Side-chain swaps in a minibinder for a bacterial transcriptional regulator

The target is a transcriptional regulator from Pseudomonadota, possibly just one domain of it. Its site is a largely helical surface where exposed hydrophobic side chains lie among charged and polar ones. Nothing here was measured in the laboratory: all structures and binding effects are computational predictions.

Target sequence: MDQTVAKKTGSALKRIEGQVRGLQKMIDEDRYCIDIVTQIEAVRAALARVEADLLRQHLQHCVHKAMASRERGEQERVIEELVQVFRRQN

The starting design, a 92-residue minibinder: SELERELEELREELREYGEEPGRGADPKVSAYLEKIERQEREIAAEAERTGESYEELLAKSDIQIGADSLSSKEILAAQLIAAIRVYEAQSQ

Predicted complex (target, then binder):
């Protein structure tokens, strides 16, 4: 994983951790339900962005490496990985 | 053979993203796919010009291909199409 992506991802995950702790406090304080749901939606969106950034970085490097490779086995491994990830997505 | 069977099944899944011209091609996916393939050509050309290995240049490259308007599924579809094209071209 690229060092820049690792730093950005780590910072985003730390912020998400704080958001989840904030959700726990909102529940403890018996906050308005819609405010809690809105915060949950924000956490889900933040996690989805982290996931997309990781997939884009990892798979772009894998695809470029496979496109440059003359080794058929490496091309097949990249394709198999992409297929598994592709079918997992909704 | 197992991979080849999966590729046949995937062709139908990938048609709507732009595997082949026609009613199914998605312009956003096609544009992203073109950027992936162009960047590969640019890295390969630089490797030939400088004598550096492709792998080293790839590791140093800033691959920020504009994909912010694409879903994860669309990104994966484009990447998968690019990989399949290379794989099939090497077969024939």
């Amino acid at each position: 994983m690229d060092q820049t992506v690792a730093k950005k991802t780590g910072s985003a995950l730390k912020r998400i951790e704080g958001q989840v702790r904030g959700l726990q406090k909102m529940i403890d304080e018996d906050r308005y339900c819609i405010d809690i749901v809105t915060q949950i939606e924000a956490v889900r969106a933040a996690l989805a962005r982290v996931e997309a950034d990781l997939l884009r970085q990892h798979l772009q490097h894998c695809v470029h490496k496979a496109m440059a490779s003359r080794e058929r086995g490496e091309q097949e491994r990249v394709i198999e990985e992409l297929v598994q990830v592709f079918r997992r997505q909704n | 053979s197992e991979l080849e069977r999966e590729l046949e099944e995937l062709r139908e899944e990938l048609r709507e993203y732009g595997e082949e011209p026609g009613r199914g091609a998605d312009p956003k996916v096609s544009a992203y796919l073109e950027k992936i393939e162009r960047q590969e050509r640019e890295i390969a050309a630089e490797a030939e010009r400088t004598g550096e290995s492709y792998e080293e240049l790839l590791a140093k490259s800033d691959i920020q291909i504009g994909a912010d308007s694409l879903s994860s599924k669309e990104i994966l579809a484009a990447q998968l199409i690019a990989a399949i094209r290379v794989y099939e071209a090497q077969s024939q």

At the start, the binder's fourth helix lay along the target's Leu59, Val63, Met67, Ile79, Leu82, Val83, Val85 and Phe86. Its first helix reached the target's Glu76, Phe86 and Arg87, while its second and third helices met the area around the target's Gln60 and His64. Every swap below was made in the binder, and each mutant was built on, and compared with, the running best.

Glu55→Ala + Leu80→Ile lowered predicted affinity. Glu55, in the third helix, had only grazed the target's Lys65, and alanine made no lasting contact. In the fourth helix, isoleucine touched the same target residues as leucine: Leu82, Val83 and Phe86. However, the binder's Tyr54 and Lys73 each lost a hydrogen bond to the target backbone. Isoleucine branches close to the main chain and may have shifted the fit, but either swap could have been responsible.

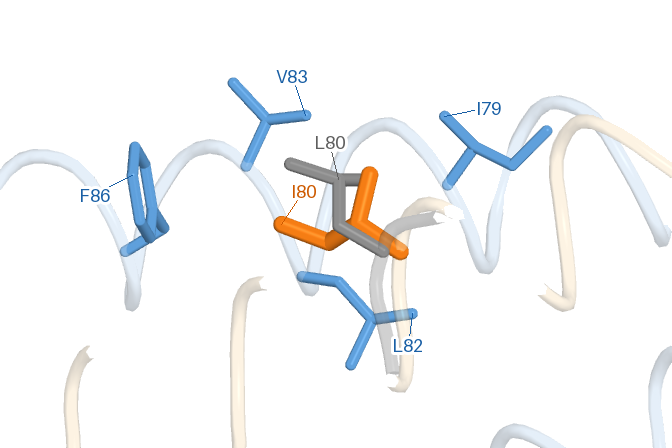
Leu80→Ile beside the target's Ile79, Leu82, Val83 and Phe86, with the old side chain gray, the new one orange and target residues blue. Throughout, dashed lines are the polar contacts of just the one model drawn; the text follows the consensus of the predictions, so the two can differ.

With Tyr54→Glu, predicted affinity was essentially unchanged, and the starting design stayed the running best. This third-helix tyrosine had rested on the target's His64 and Ala68 and hydrogen-bonded to the His64 backbone. Glutamate kept only the packing against His64, which suggests that the ring and its hydrogen bond were dispensable.

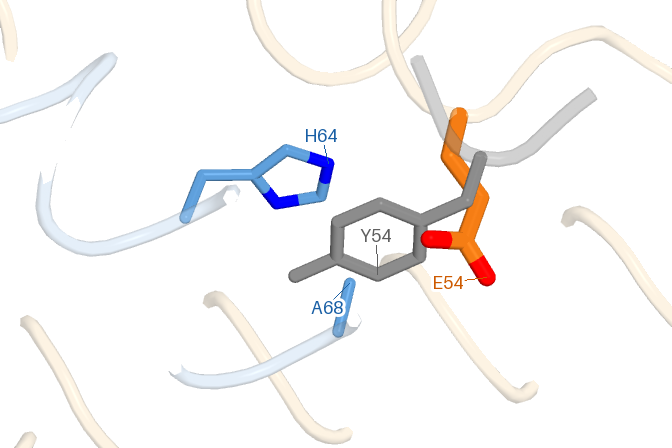
Tyr54→Glu with the target's His64 and Ala68.

Gln79→Ile + Tyr87→Ala, both in the fourth helix, gave lower predicted affinity. Gln79 had lain against the target's Leu59 and Val63. Tyr87 had covered the target's Arg72, Glu76 and Ile79, hydrogen-bonding to the charged pair. The mutant could not be placed reliably, so its contacts are unknown. Alanine would offer neither tyrosine's reach nor its hydroxyl, although the isoleucine may also have contributed.

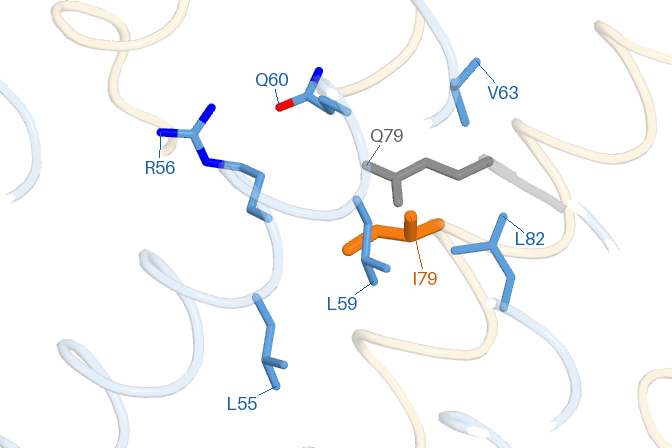
Gln79→Ile near the target's Leu59, Gln60, Val63 and Leu82.

Predicted affinity was much lower for Glu13→Leu. This first-helix glutamate had formed a salt bridge with the target's Arg87, and without it no trustworthy binding arrangement emerged. Leucine cannot pair with a positive charge, which is a likely reason for the loss.

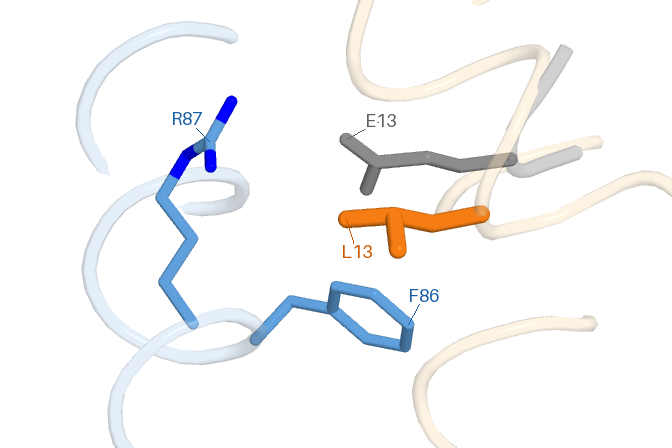
Glu13→Leu next to the target's Phe86 and Arg87.

Glu13→Ile also left predicted affinity far lower, again with an uncertain placement. Two differently shaped hydrophobic residues had now fared alike, pointing to the missing charge opposite the target's Arg87 as the common cause.

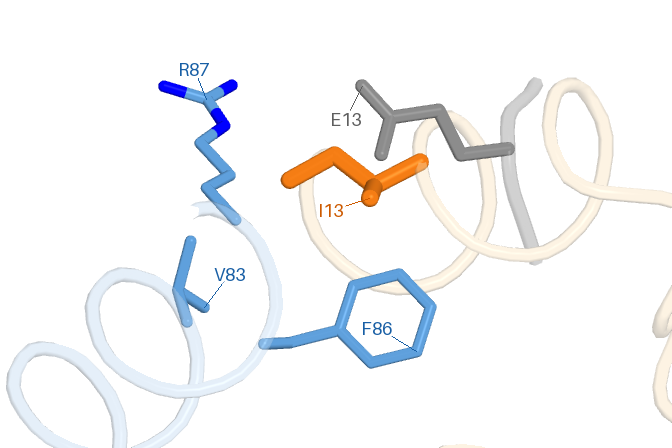
Glu13→Ile with the target's Val83, Phe86 and Arg87.

For Leu3→Ile + Leu80→Ile, predicted affinity was lower. Near the start of the first helix, Leu3 had touched the target's Glu76 and Ile79, whereas isoleucine reached only Glu76. Position 80 kept its partners, and the binder's Tyr17 replaced Leu10 against the target's Phe86. Both mutants containing Ile80 had lost ground, which casts suspicion on it, though it was never tested alone.

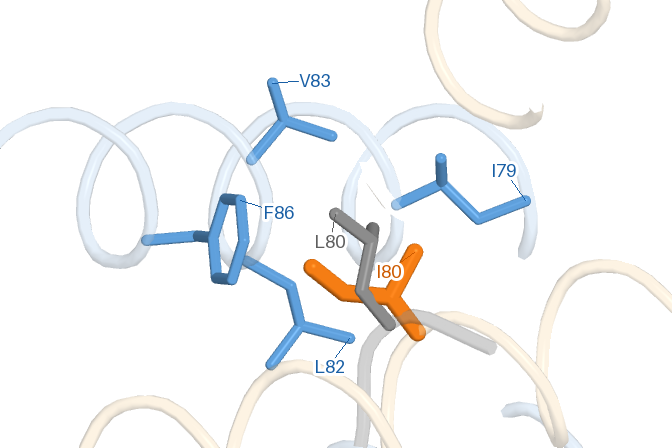
Leu80→Ile among the target's Ile79, Leu82, Val83 and Phe86.

Ser91→Glu made little difference to predicted affinity and was not kept. At the end of the fourth helix, a hydrogen bond to the target's Arg72 became a salt bridge. An exposed charge pair often gains little, because both partners already interact well with water, and that may have applied here.

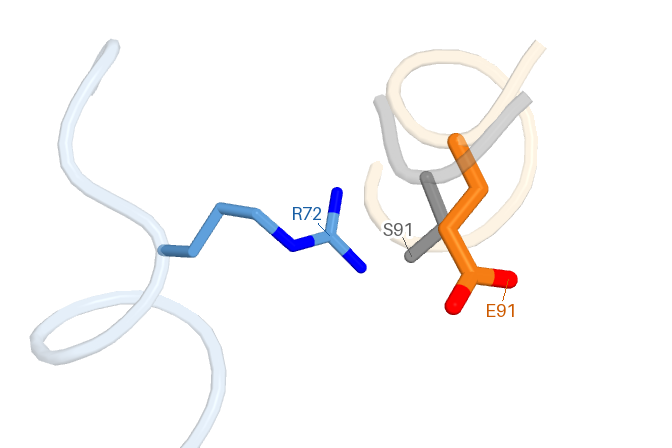
Ser91→Glu facing the target's Arg72.

Leu3→Phe + Ser91→Leu had higher predicted affinity and became the running best. Phenylalanine kept the contacts with the target's Glu76 and Ile79 and extended to Glu80. Leu91 leaned on the target's Arg72 in place of serine's hydrogen bond. The binder's Tyr17 also met the target's Phe86, while contacts around the target's His64 rearranged. Long charged side chains have hydrocarbon stems that a ring or a leucine can cover, so either swap could plausibly have helped.

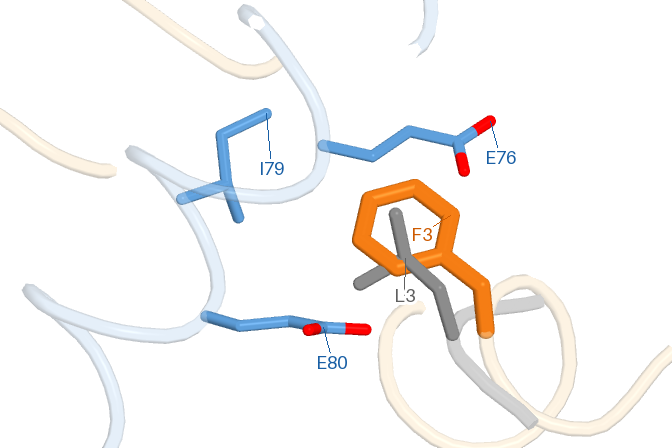
Leu3→Phe against the target's Glu76, Ile79 and Glu80.

Lys73→Asp sent predicted affinity far lower. Lys73, early in the fourth helix, had lain against the target's Phe86 and Gln89 and hydrogen-bonded to their backbone. No dependable model of the mutant complex was obtained. Free carbonyl oxygens at the end of a helix welcome a positive hydrogen-bond donor, and a short, negative aspartate would probably be repelled there.

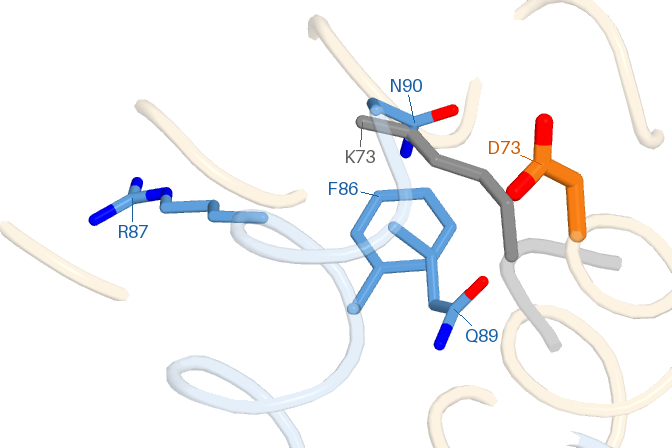
Lys73→Asp near the target's Phe86, Arg87, Gln89 and Asn90.

Much lower predicted affinity also followed Ser72→Ala + Tyr87→Val. In the running best, fourth-helix Ser72 hydrogen-bonded to the backbone of the target's Ala52 and touched Gln89, while Tyr87 hydrogen-bonded to the target's Glu76. The mutant's position on the target was unresolved. Each swap removed a hydroxyl, and valine also gave up the ring, so the blame cannot be divided.

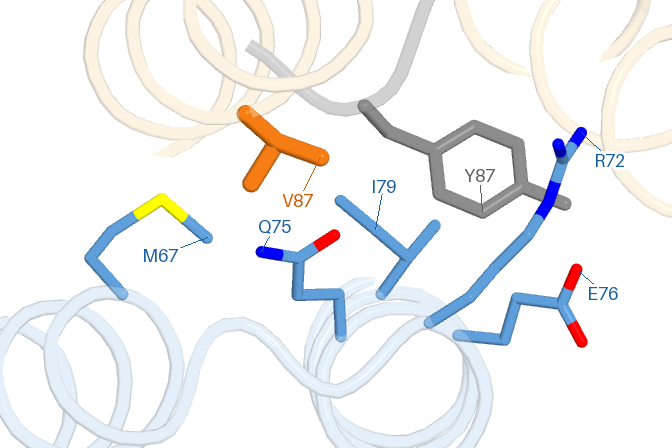
Tyr87→Val with the target's Arg72, Gln75, Glu76 and Ile79.

Phe3→Lys + Glu55→Ser came out lower in predicted affinity. Lysine formed a salt bridge with the target's Glu80 but gave up the ring's packing across Glu76, Ile79 and Glu80. Serine lost the salt bridge that Glu55 made to the target's Lys65 in the running best. The new charge pair apparently did not make up for these combined losses.

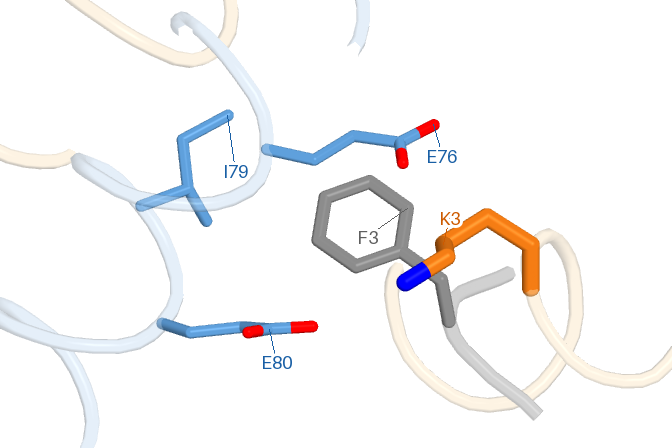
Phe3→Lys beside the target's Glu76, Ile79 and Glu80.

Predicted affinity was far lower with Leu76→Phe + Tyr87→Leu, and the complex could not be modelled with confidence. Leu76, in the fourth helix, had nestled among the target's Leu59, Val85, Phe86 and Gln89, where a rigid ring may not fit. Leu87, like alanine and valine before it, offered no polar group to the target's Glu76. Either change could account for the result.

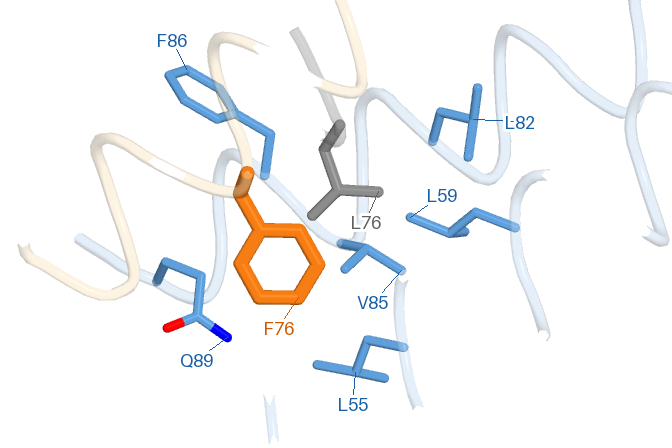
Leu76→Phe amid the target's Leu59, Val85, Phe86 and Gln89.

Gln79→Trp gave higher predicted affinity and was carried forward. In the running best, glutamine had merely brushed the target's Gln60, Val63 and Leu82. Tryptophan spread across the target's Leu59, Gln60, Val63 and His64, and the binder's Gln39 moved its hydrogen bond from Gln60 to His64. This swap was made alone, so the gain belongs to it. The broad ring probably filled underused space over a partly hydrophobic surface.

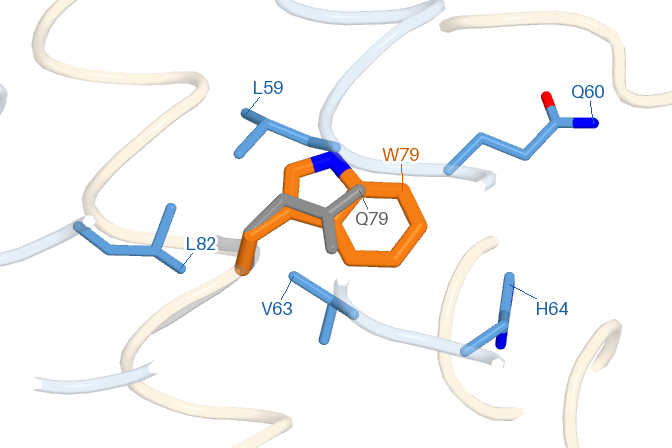
Gln79→Trp over the target's Leu59, Gln60, Val63 and His64.

With Tyr32→Gln, predicted affinity was much lower. The second-helix tyrosine had been lying against the target's Arg56, and glutamine found no stable partner. The binder's Ile75 also lost touch with Arg56, and Gln39 lost its bond to the target's His64. Aromatic rings pack well against arginine, and this one may have steadied its neighbours too.

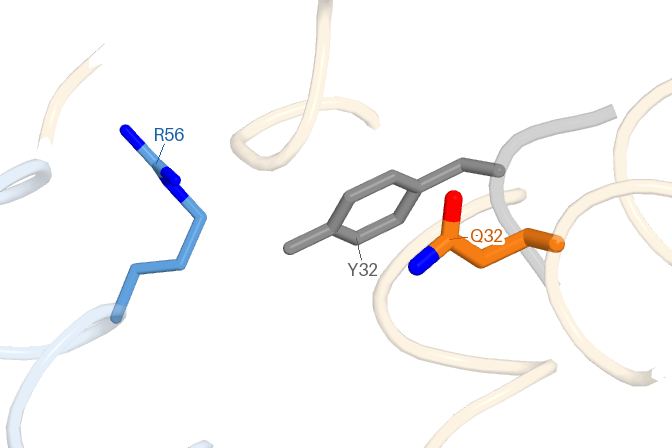
Tyr32→Gln opposite the target's Arg56.

Glu40→Phe + Tyr87→Arg produced higher predicted affinity, making it the new running best. In the second helix, Glu40 had touched only the target's His64, whereas phenylalanine also covered hydrophobic Val63 and Met67. The binder's Arg87 traded tyrosine's packing and hydrogen bond for a salt bridge with the target's Glu76. Nearby, the binder's Gln90 gained a hydrogen bond to the target's Met67 backbone, though Glu55 lost its salt bridge. Both swaps make chemical sense, and neither can be credited alone.

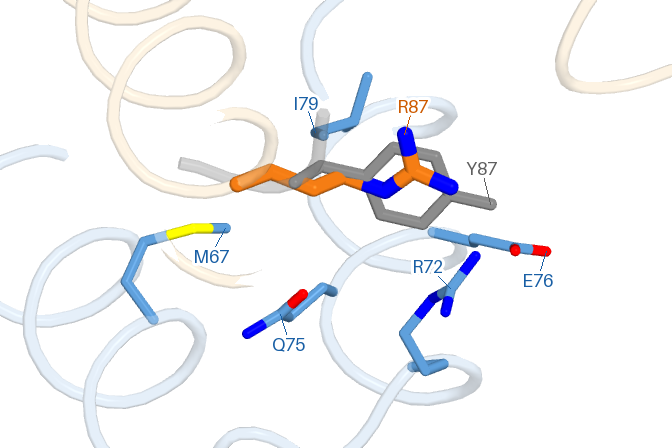
Tyr87→Arg near the target's Arg72, Gln75, Glu76 and Ile79.

Phe3→Leu + Leu10→Gln left predicted affinity far lower. Of the ring's target partners, Leu3 retained only Glu80. Further along the first helix, Leu10 had covered the target's Val83 and Phe86, but polar glutamine touched only Phe86. The salt bridge from the binder's Glu13 to the target's Arg87 disappeared too, suggesting that the pair of swaps loosened this helix.

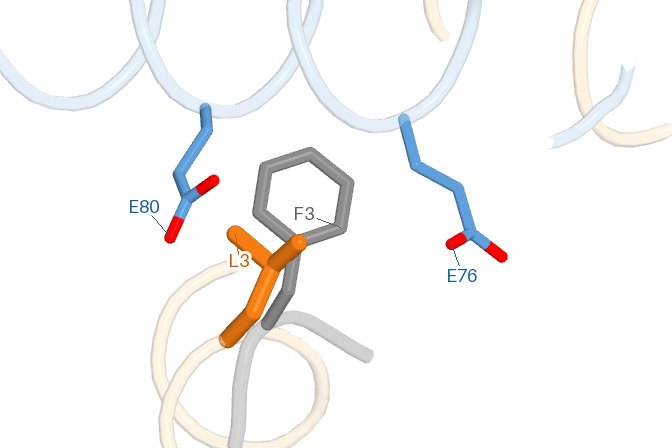
Phe3→Leu with the target's Glu76 and Glu80, the old binder laid onto the new pose.

Phe3→Asp by itself made predicted affinity much lower, with no reliable placement on the target. It removed the ring from the target's Ile79 and would have put a negative charge near Glu76 and Glu80. Lost packing and charge repulsion probably acted together.

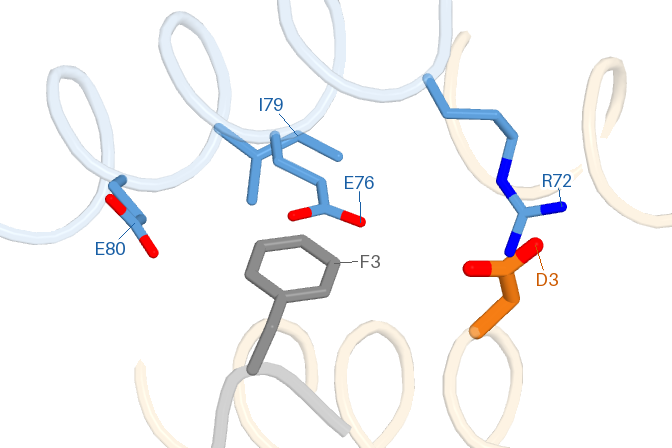
Phe3→Asp near the target's Glu76, Ile79 and Glu80, the mutant laid onto the earlier design's pose.

Predicted affinity was lower for Glu6→Asp + Leu58→Glu. First-helix Glu6 had sat unfavourably close to the target's Glu80, while the shorter aspartate just skimmed the target's Arg87. In the third helix, glutamate touched the target's His64 as Leu58 had. These contacts do not explain the decline, although partly burying a charge at position 58 might.

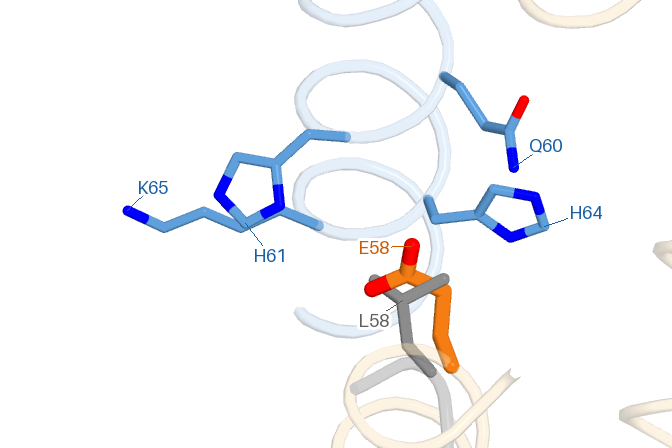
Leu58→Glu with the target's Gln60, His61, His64 and Lys65.

Phe40→Val + Leu70→His resulted in far lower predicted affinity and no convincing complex. Phe40 had spanned the target's Val63, His64 and Met67, a reach that valine lacks. Leu70, in a loop, had hardly touched the target's Ala52. The lost ring is the more obvious explanation, but histidine could have disturbed the loop.

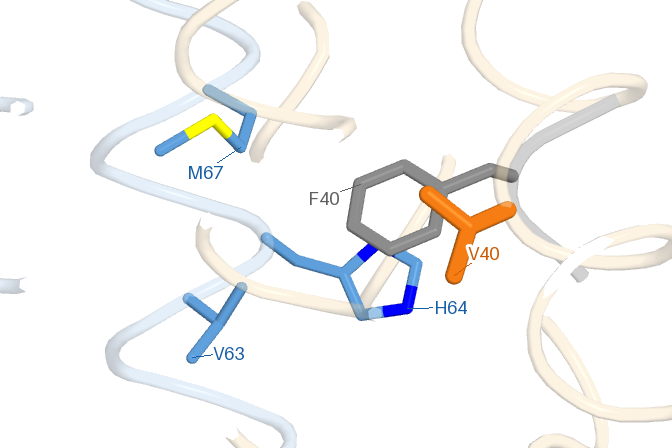
Phe40→Val by the target's Val63, His64 and Met67, the mutant laid onto the earlier design's pose.

The best design overall was therefore the one completed by Glu40→Phe + Tyr87→Arg, which also carried Leu3→Phe + Ser91→Leu and Gln79→Trp. Its predicted affinity was much higher than that of the starting design, and its interface was modelled with confidence.

Its sequence: SEFERELEELREELREYGEEPGRGADPKVSAYLEKIERQFREIAAEAERTGESYEELLAKSDIQIGADSLSSKEILAAWLIAAIRVREAQLQ

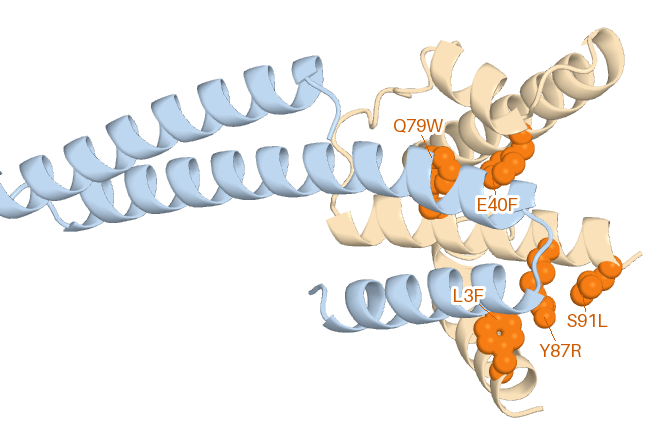
The whole final complex, with the target pale blue, the binder pale orange and side chains that differ from the start as orange spheres.

Taken together, the predictions favor broad coverage of the target's hydrophobic surface. The binder's Leu76 and Leu80, with Leu10, Leu14 and Tyr17, surrounded the target's Phe86. Beyond that core, the favored designs had large aromatic residues: Trp79 over the target's Leu59 and Val63, Phe40 over Val63 and Met67, Phe3 over Ile79, and Tyr32 against Arg56. Single swaps supported Trp79, Phe3 and Tyr32, while the evidence for Phe40 and the leucines came from paired swaps or contacts alone.

The predictions also favor particular polar partners: an acid at binder position 13 for the target's Arg87, and lysine at 73 for the backbone of the target's Phe86 and Gln89. Binder position 87 appears to suit a long hydrogen-bond donor, arginine or tyrosine, facing the target's Glu76. Positions 54 and 91 seemed more tolerant, and a new salt bridge at 91 brought no predicted gain.

The changes to avoid, on these predictions, are an acid at binder position 3 or 73, an aliphatic residue at 13, and glutamine in place of the ring at 32. Less certainly, because they came in pairs, the same goes for aliphatic residues at 87, valine at 40, glutamine at 10, phenylalanine at 76 and isoleucine at 80.